Researcher: The target is an SCP2 domain-containing protein from a Gammaproteobacteria bacterium, and the binder is a nanobody.

Target sequence: MTRDECREELRKNFFAAAATEYDVFIGLTVQDQQLCCHVSGEGIDFVTNPPDVNFSFKSWEAVWGLLLGDMDPIAAFMAGQFRSDGYLTLLFLVLAIFRSPNRPQIPD

Starting nanobody: QVQLVEYGGGSVQAGGYLRLSCVASGSISSIIYRGWYRQAPGKERELVASIIIFGRTFYADSVKGRFTISRDNAKNTVYLQMNSLKPEDTAVYYCAAFIASGGLQEYWGQGTQVTVSS

The predicted pose of the binder on its target:
């Protein structure tokens, strides 16, 4: 999976309902490649701005597995499958704004 | 602080079912992740199922299709429905809650024994 393939998967599966009160730049980094997502109530844009928080992953498959797949976020973090340079609470925003393509989310 | 109490453990025959519940009390508004972990004798504690604040659920491969996590936010309770139980499911089951406040703060229940006889 390439960065561009992962970007299009994220764009396709974006749901703005959980992001209405946010305006944030989220970085997703694999080695020397990055996606910077500008997330707001207006939607998601992929930009070159410096992120407010960055999550570092081993591969773009790992980005997909965490955000769109079935990887447990706490188990993945404790196993060292990604790193965060900021508050981990922003991960849960990221997990809320994407829906898995394989099953629907149940609103609370 | 958060207190977690598990209910519903016990002994059943293989193929049977149990429903565990975990009631949270205290400063519960900051909980972002609730889950069930289990530990069999001589093994490490492993994830069974979890649910995040926005309702997305996660399962270990060994329990997919047999176990279901759900919640009742009005009762501050998380449930684990365990169907088609196998002797391999025998373990102490722990309820967990995580708060993200500068870092991860983890809270655990005391555990409830589940024993599945062949």
């Amino acid at each position: 999976m390439t960065r561009d393939e992962c970007r299009e998967e994220l764009r396709k599966n974006f749901f703005a309902a959980a992001a209405t009160e946010y305006d944030v730049f989220i970085g997703l980094t694999v080695q020397d490649q990055q996606l910077c997502c500008h997330v707001s109530g207006e939607g998601i844009d992929f930009v070159t701005n410096p992120p407010d928080v960055n999550f570092s992953f081993k591969s773009w498959e790992a980005v997909w597995g965490l955000l769109l797949g079935d990887m447990d976020p706490i188990a993945a973090f404790m196993a060292g499958q990604f790193r965060s340079d900021g508050y981990l609470t922003l991960l849960f925003l990221v997990l809320a704004i994407f829906r898995s393509p394989n099953r629907p989310q149940i609103p609370d | 602080q958060v207190q977690l109490v598990e209910y519903g453990g016990g002994s059943v025959q293989a193929g049977g079912y149990l429903r565990l519940s975990c009631v949270a009390s205290g400063s519960i508004s900051s909980i972002i992740y609730r889950g069930w972990y289990r530990q069999a004798p001589g093994k490490e504690r492993e994830l069974v199922a979890s649910i995040i604040i926005f309702g997305r659920t996660f399962y270990a491969d060994s329990v997919k299709g047999r176990f279901t996590i759900s919640r009742d936010n009005a009762k501050n309770t998380v449930y684990l429905q365990m169907n088609s139980l196998k002797p391999e499911d025998t373990a102490v089951y722990y309820c967990a809650a995580f708060i993200a406040s500068g870092g991860l703060q983890e809270y655990w229940g005391q555990g409830t024994q589940v024993t599945v006889s062949s």

How does it sit?

Modeller: Every structure and outcome here is computed, and none is measured. Numbering is sequential along each chain, not an antibody scheme. The binder's Tyr33 (CDR1) and Ser50 (CDR2) hydrogen-bond to Asp72 in a target loop, while its Phe58 lies along that loop and framework Lys64 pairs with target Asp70. Hydrophobic side chains from all three CDRs cover the target's helical Ile74, Phe77, Leu88, Phe92 and Leu95.

Researcher: We call the best design so far the parent. Take S50R+F58N in CDR2. Ser50 bonds to target Asp72, and Phe58 covers target Asp70 through Pro73. Does the binder become less sticky?

Modeller: Yes, far less sticky by prediction, with no reliable pose. Arginine could complement aspartate but may be too long here, and asparagine gives up the aromatic surface.

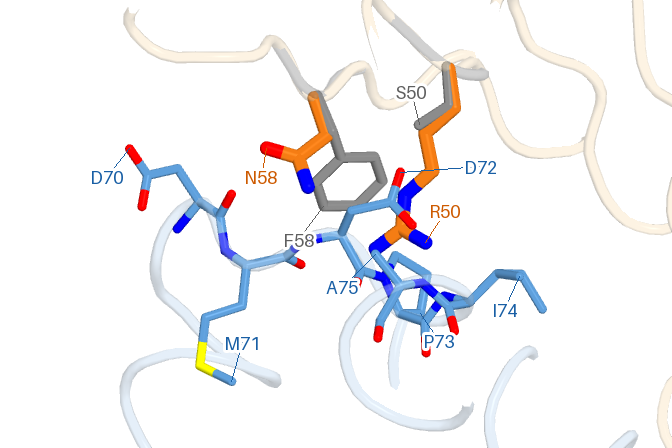
S50R+F58N laid onto the parent's pose near target Asp70 to Ala75, with old side chains gray, new ones orange and target residues blue. The close-ups each come from a single predicted structure, whose polar contacts are dashed; the text follows the consensus of the predictions, so the two can differ.

Researcher: In Y33H+G55S, Tyr33 bonds to target Asp72 and touches target Ile74, while CDR2's Gly55 has no steady contact. Would this be preferred over the parent?

Modeller: No, the parent is predicted to bind better. The variant's placement is uncertain. Histidine may reach differently, or serine may restrict the loop, but the two cannot be separated.

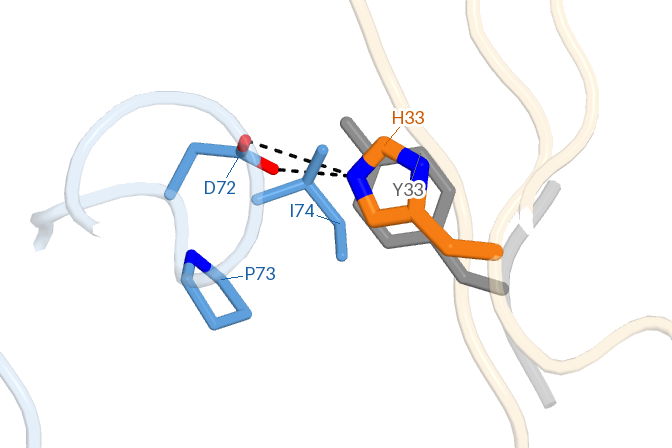
Y33H beside target Asp72, Pro73 and Ile74.

Researcher: Rate Y33K+Y59E+L104E. Besides Tyr33, it replaces CDR2's Tyr59, which makes no steady contact, and CDR3's Leu104, which rests on target Ile74, Phe77 and Leu88.

Modeller: Most likely very harmful to predicted binding. No convincing pose emerges. Burying glutamate against that greasy patch is one plausible cost.

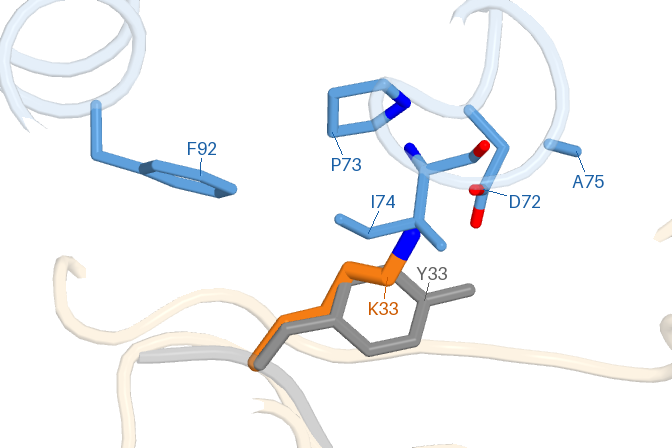
Y33K laid onto the parent's pose near target Asp72, Ile74 and Phe92.

Researcher: Y33R+I52V+F54I replaces Tyr33 and two CDR2 residues: Ile52, against target Phe92 and Leu95, and Phe54, against target Ala96. Can it out-bind the parent?

Modeller: No, it is predicted to fall far short, without a settled position. Arginine may suit the hydrophobic surroundings of target Asp72 poorly, and valine may leave a gap.

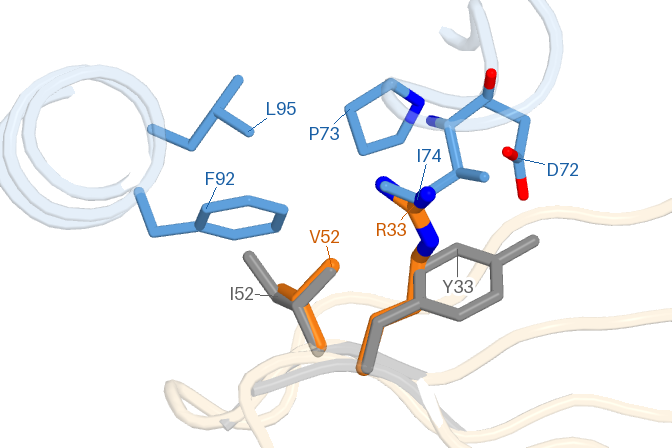
Y33R+I52V laid onto the parent's pose near target Asp72, Phe92 and Leu95.

Researcher: Could I32F+G55R cost the binder some grip? CDR1's Ile32 leans on target Phe92, and Gly55 has no lasting partner.

Modeller: Yes, the modelled grip loosens greatly, and the pose is unreliable. Phenylalanine may crowd target Phe92, or the loop may need its glycine.

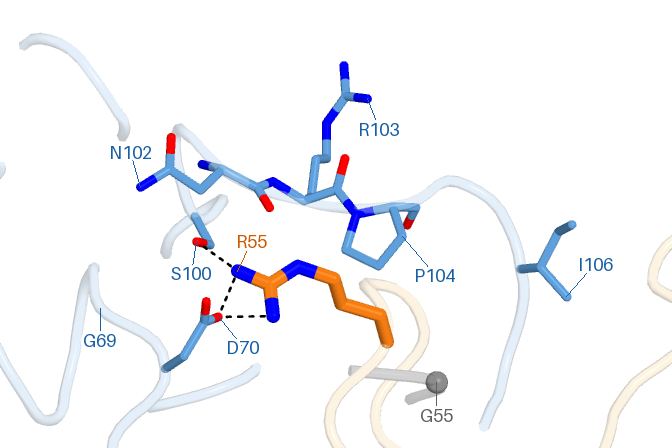
G55R near target Gly69, Asp70 and Arg103.

Researcher: Y33E+G102S replaces the tyrosine bonded to target Asp72 and a CDR3 glycine that grazes target Tyr87. Is it correct that this outperforms the parent?

Modeller: Incorrect; it is predicted to underperform badly, with no clear docking position. Glutamate beside target Asp72 would probably replace a hydrogen bond with repulsion.

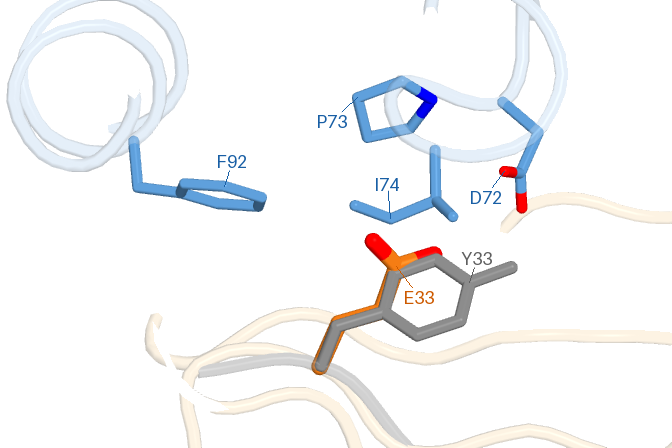
Y33E laid onto the parent's pose near target Asp72 and Ile74.

Researcher: I32F+Y33R+A100I alters the binder's contacts with target Phe92 and Asp72, plus CDR3's Ala100, which touches target Thr89. Is it less sticky?

Modeller: Yes, much less in the prediction, and it cannot be placed confidently. Larger or longer side chains may hold the surfaces apart.

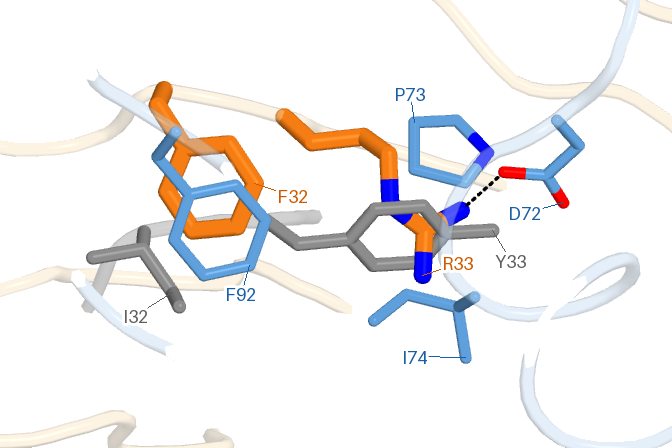
I32F+Y33R near target Asp72, Ile74 and Phe92.

Researcher: Would Y33K+F54I be preferred? It swaps the binder's rings beside target Asp72 and Ala96.

Modeller: No, the prediction favors the parent. The pose is again doubtful. Lysine offers an opposite charge to the aspartate, but probably cannot replace the ring's packing.

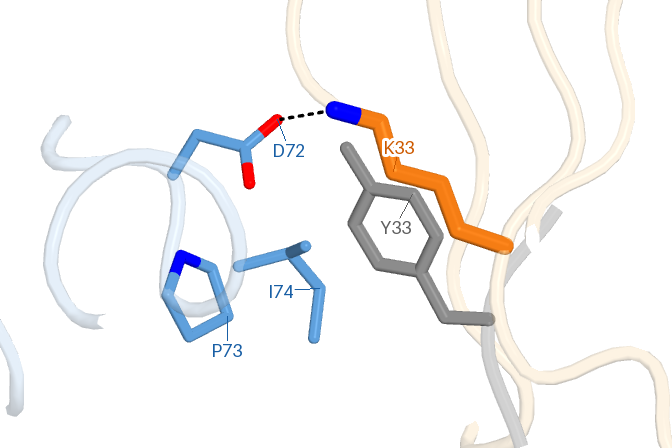
Y33K beside target Asp72, Pro73 and Ile74.

Researcher: Rate R56K+F58N. CDR2's Arg56 bonds to the backbone of target Leu67 and Gly69, and Phe58 covers the adjoining loop.

Modeller: Very harmful, most likely, with no dependable modelled pose. Lysine lacks arginine's broad fan of hydrogen-bond donors, and the ring at binder position 58 is lost again.

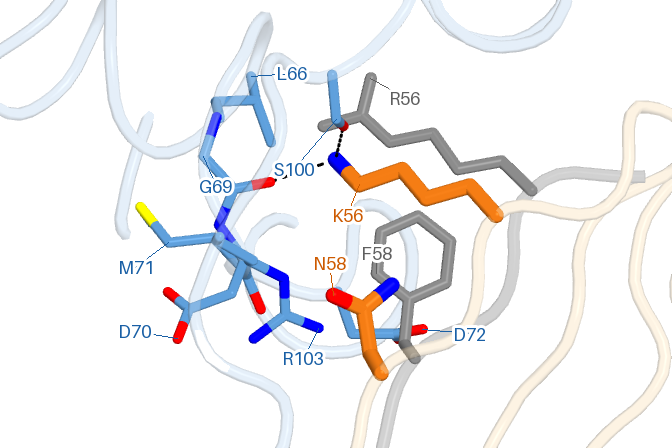
R56K+F58N near target Gly69, Asp70 and Asp72.

Researcher: Y33S+F58L replaces both binder rings flanking target Asp72. Can it out-bind the parent?

Modeller: No, its computed binding falls well short, and no firm pose appears. Serine is probably too short, and leucine lacks a flat face for the target loop.

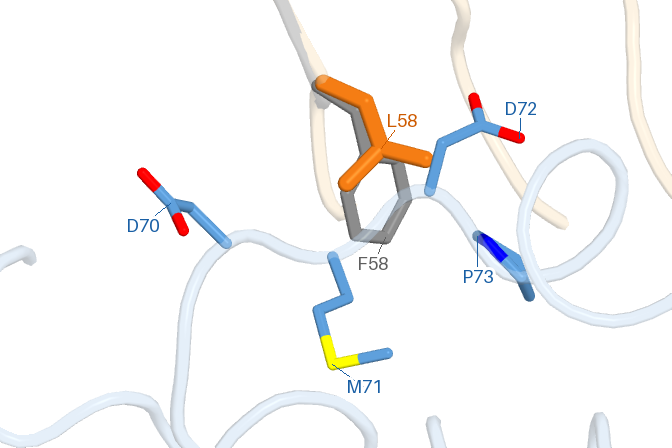
F58L laid onto the parent's pose near target Asp70 to Pro73.

Researcher: Could Y33M+G102F cost some grip? The old residues bond to target Asp72 and brush target Tyr87, respectively.

Modeller: Yes, the predicted grip is much looser, with the placement unresolved. Methionine cannot donate that hydrogen bond, and phenylalanine may be too bulky for the CDR3 loop.

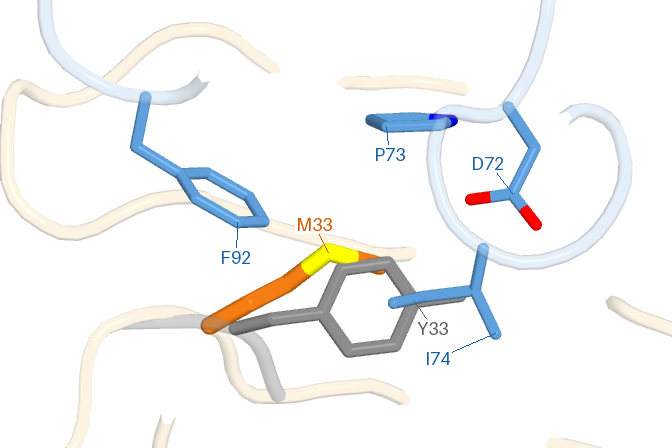
Y33M near target Asp72, Ile74 and Phe92.

Researcher: In I32V+F58Y+S101G, Ile32 meets target Phe92, Phe58 covers the target loop, and CDR3's Ser101 has no steady contact. Is it correct that this outperforms the parent?

Modeller: Correct; it is predicted to outperform it by a wide margin and becomes the parent. Val32 still meets target Phe92, which the binder's Ala100 now touches too. Tyr58 keeps the loop contacts and reaches target Arg103, while Gly101 makes a backbone hydrogen bond with target Leu88. Smaller side chains may let the binder sit closer, though the credit cannot be divided.

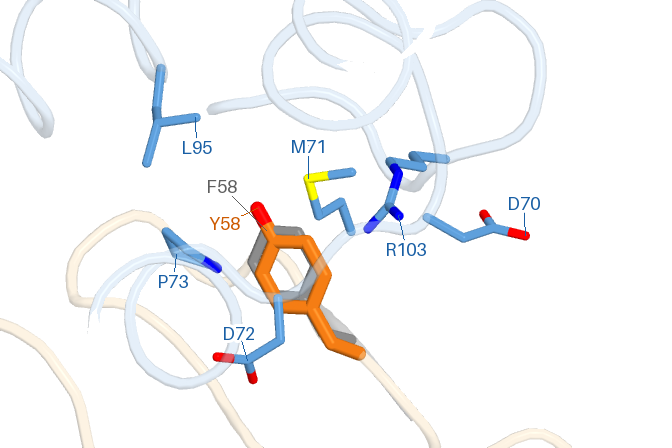
F58Y beside target Asp70 to Pro73 and Arg103.

Researcher: Consider V32M+Y58F+A100M. Val32 touches target Phe92, Tyr58 the target loop and Arg103, and Ala100 target Leu88, Thr89 and Phe92. Does it become less sticky?

Modeller: Yes, the predicted loss is large. Met32 keeps target Phe92, and Met100 reaches target Ile74 and bonds backbone to backbone with target Thr89. But Phe58 loses target Asp70 and Arg103, and the binder's Leu104 leaves target Leu88. The added bulk may displace existing packing.

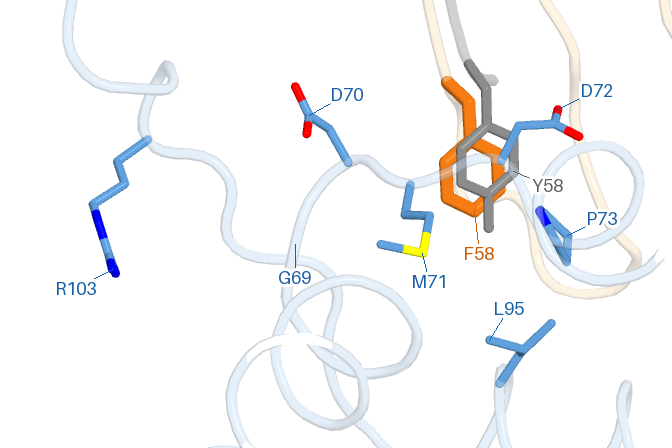
Y58F beside target Asp70 to Pro73 and Arg103.

Researcher: Would S50I+F54I+L104I be preferred? Ser50 bonds to target Asp72, Phe54 touches target Ala96, and Leu104 covers target Ile74, Phe77 and Leu88.

Modeller: No, the parent is expected to bind far better. The variant finds no convincing pose. Losing serine's hydroxyl probably leaves a greasy group against the aspartate.

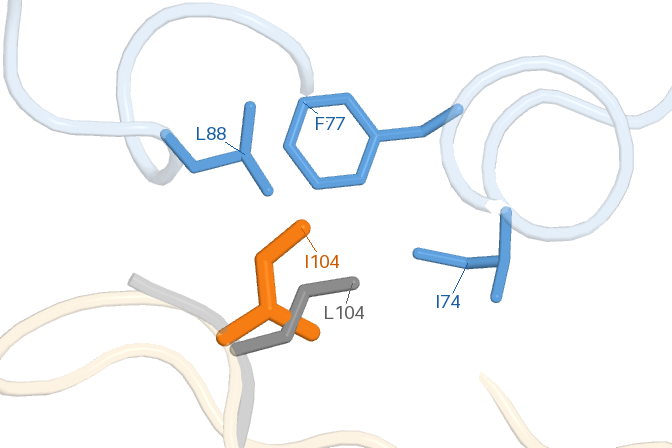
L104I laid onto the parent's pose near target Ile74, Phe77 and Leu88.

Researcher: Rate S50Y+R56G+A100V. Ser50 holds target Asp72, and Ala100 meets target Leu88, Thr89 and Phe92. Arg56 now bonds to the backbone of target Leu95 and Phe98 and lies against the like-charged target Arg103.

Modeller: Most likely very harmful to computed binding, with no trustworthy pose. Glycine removes the charge clash but also those bonds, and tyrosine may overfill serine's space.

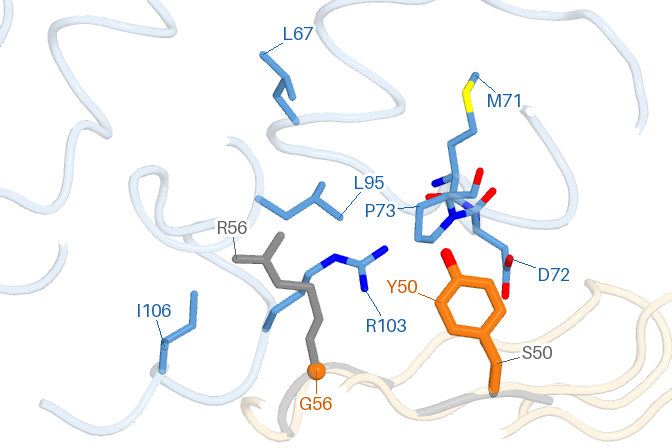
S50Y+R56G laid onto the parent's pose near target Asp72, Leu95 and Arg103.

Researcher: Can F54A+G102P out-bind the parent? Phe54 rests on target Ala96, and Gly102 skims target Gly86, Tyr87 and Leu88.

Modeller: Yes, it is predicted to, and both substitutions carry forward. Ala54 still touches target Ala96, so the ring seems dispensable. Pro102 only grazes target Tyr87, and the binder's Gly101 loses its backbone bond. The contacts do not explain the gain; proline may stiffen CDR3.

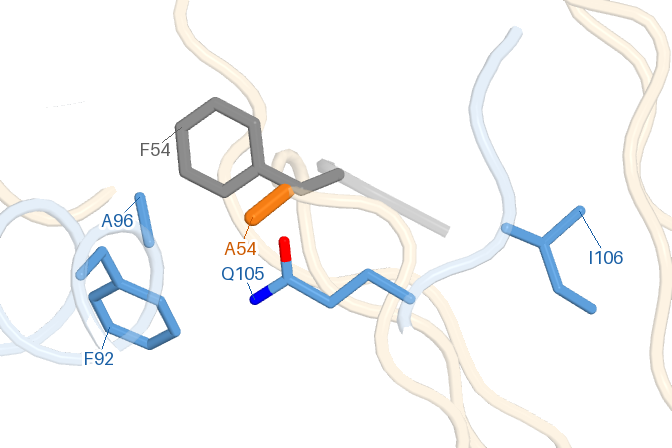
F54A near target Phe92, Ala96 and Ile106.

Researcher: Could Y33H+Y59P cost some grip? Tyr33 bonds to target Asp72 and now touches target Pro73, Ile74 and Phe92, while Tyr59 brushes target Arg103.

Modeller: No, the modelled grip tightens, making this the parent. His33 keeps the bond and target Ile74, though not target Pro73 or Phe92. Pro59 still brushes target Arg103, and the binder's Arg56 settles against target Leu95. Histidine lost earlier alongside G55S in a different parent, so its effect may depend on context, or the accompanying substitutions may decide the result.

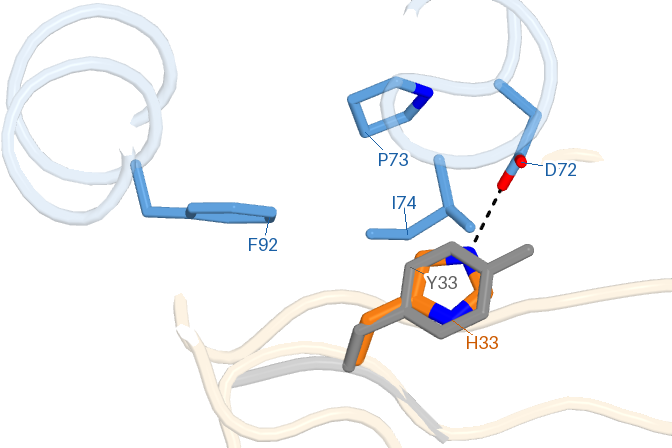
Y33H beside target Asp72, Ile74 and Phe92.

Researcher: In A54G+Y58F, Ala54 touches target Ala96, and Tyr58 covers target Asp70 through Pro73. Is it correct that this outperforms the parent?

Modeller: Incorrect; predicted binding is far weaker. Phe58 keeps the loop contacts, but Gly54 leaves target Ala96 and just brushes target Ile106. The binder's Arg56 stops packing against target Leu95 and bonds to the backbone of target Gly69, while its Ile53 meets target Phe92. CDR2 may be shifting, through the lost methyl, the lost hydroxyl or both.

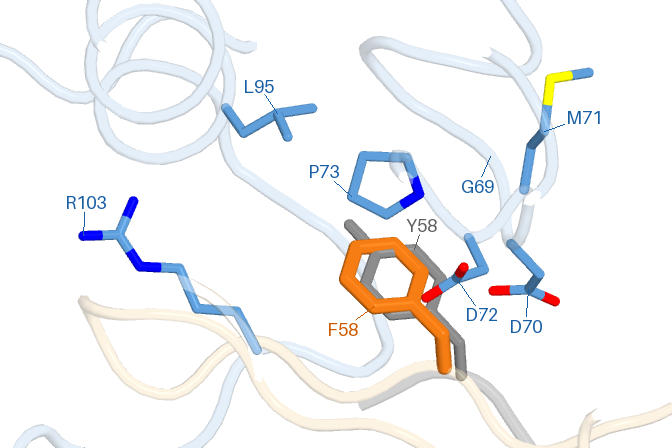
Y58F beside target Asp70 to Pro73, Leu95 and Arg103.

Researcher: Which design is best overall?

Modeller: The one carrying I32V+Y33H+F54A+F58Y+Y59P+S101G+G102P. It has a confidently modelled interface and is predicted to bind far better than the start.

Final nanobody: QVQLVEYGGGSVQAGGYLRLSCVASGSISSIVHRGWYRQAPGKERELVASIIIAGRTYPADSVKGRFTISRDNAKNTVYLQMNSLKPEDTAVYYCAAFIAGPGLQEYWGQGTQVTVSS

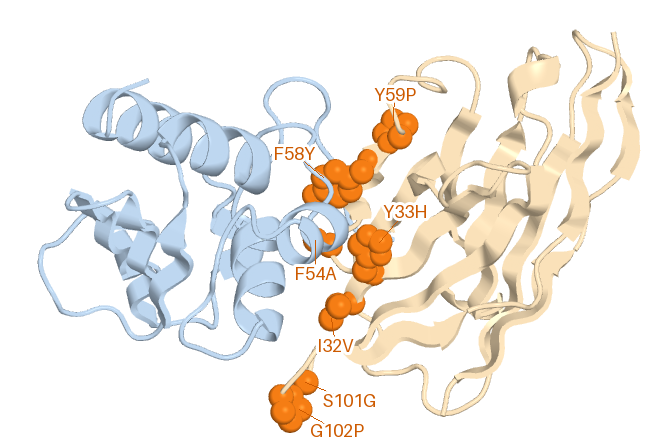
The whole final complex, with the target pale blue, the binder pale orange and side chains that differ from the start as orange spheres.

Researcher: What does this target want from a binder?

Modeller: Substitutions always came in groups, so each preference is an inference. The predictions favor surrounding target Asp72 with uncharged hydrogen-bond donors: serine at binder position 50, and histidine or tyrosine at 33. They favor tyrosine at 58 along the target loop, and arginine at 56 to bond with the target's backbone. At the rim, the binder's Lys64 and Arg71 form salt bridges with target Asp70 and Asp108.

The target's helices suit modest hydrophobic side chains: the binder's Val32 and Ile52 on target Phe92, Ala54 on target Ala96, Ala100 on target Leu88 and Thr89, and Phe98 and Leu104 on target Ile74. The predictions disfavor designs with a charge at binder position 33 or 104, added bulk at 32, 50 or 100, or no ring at 58.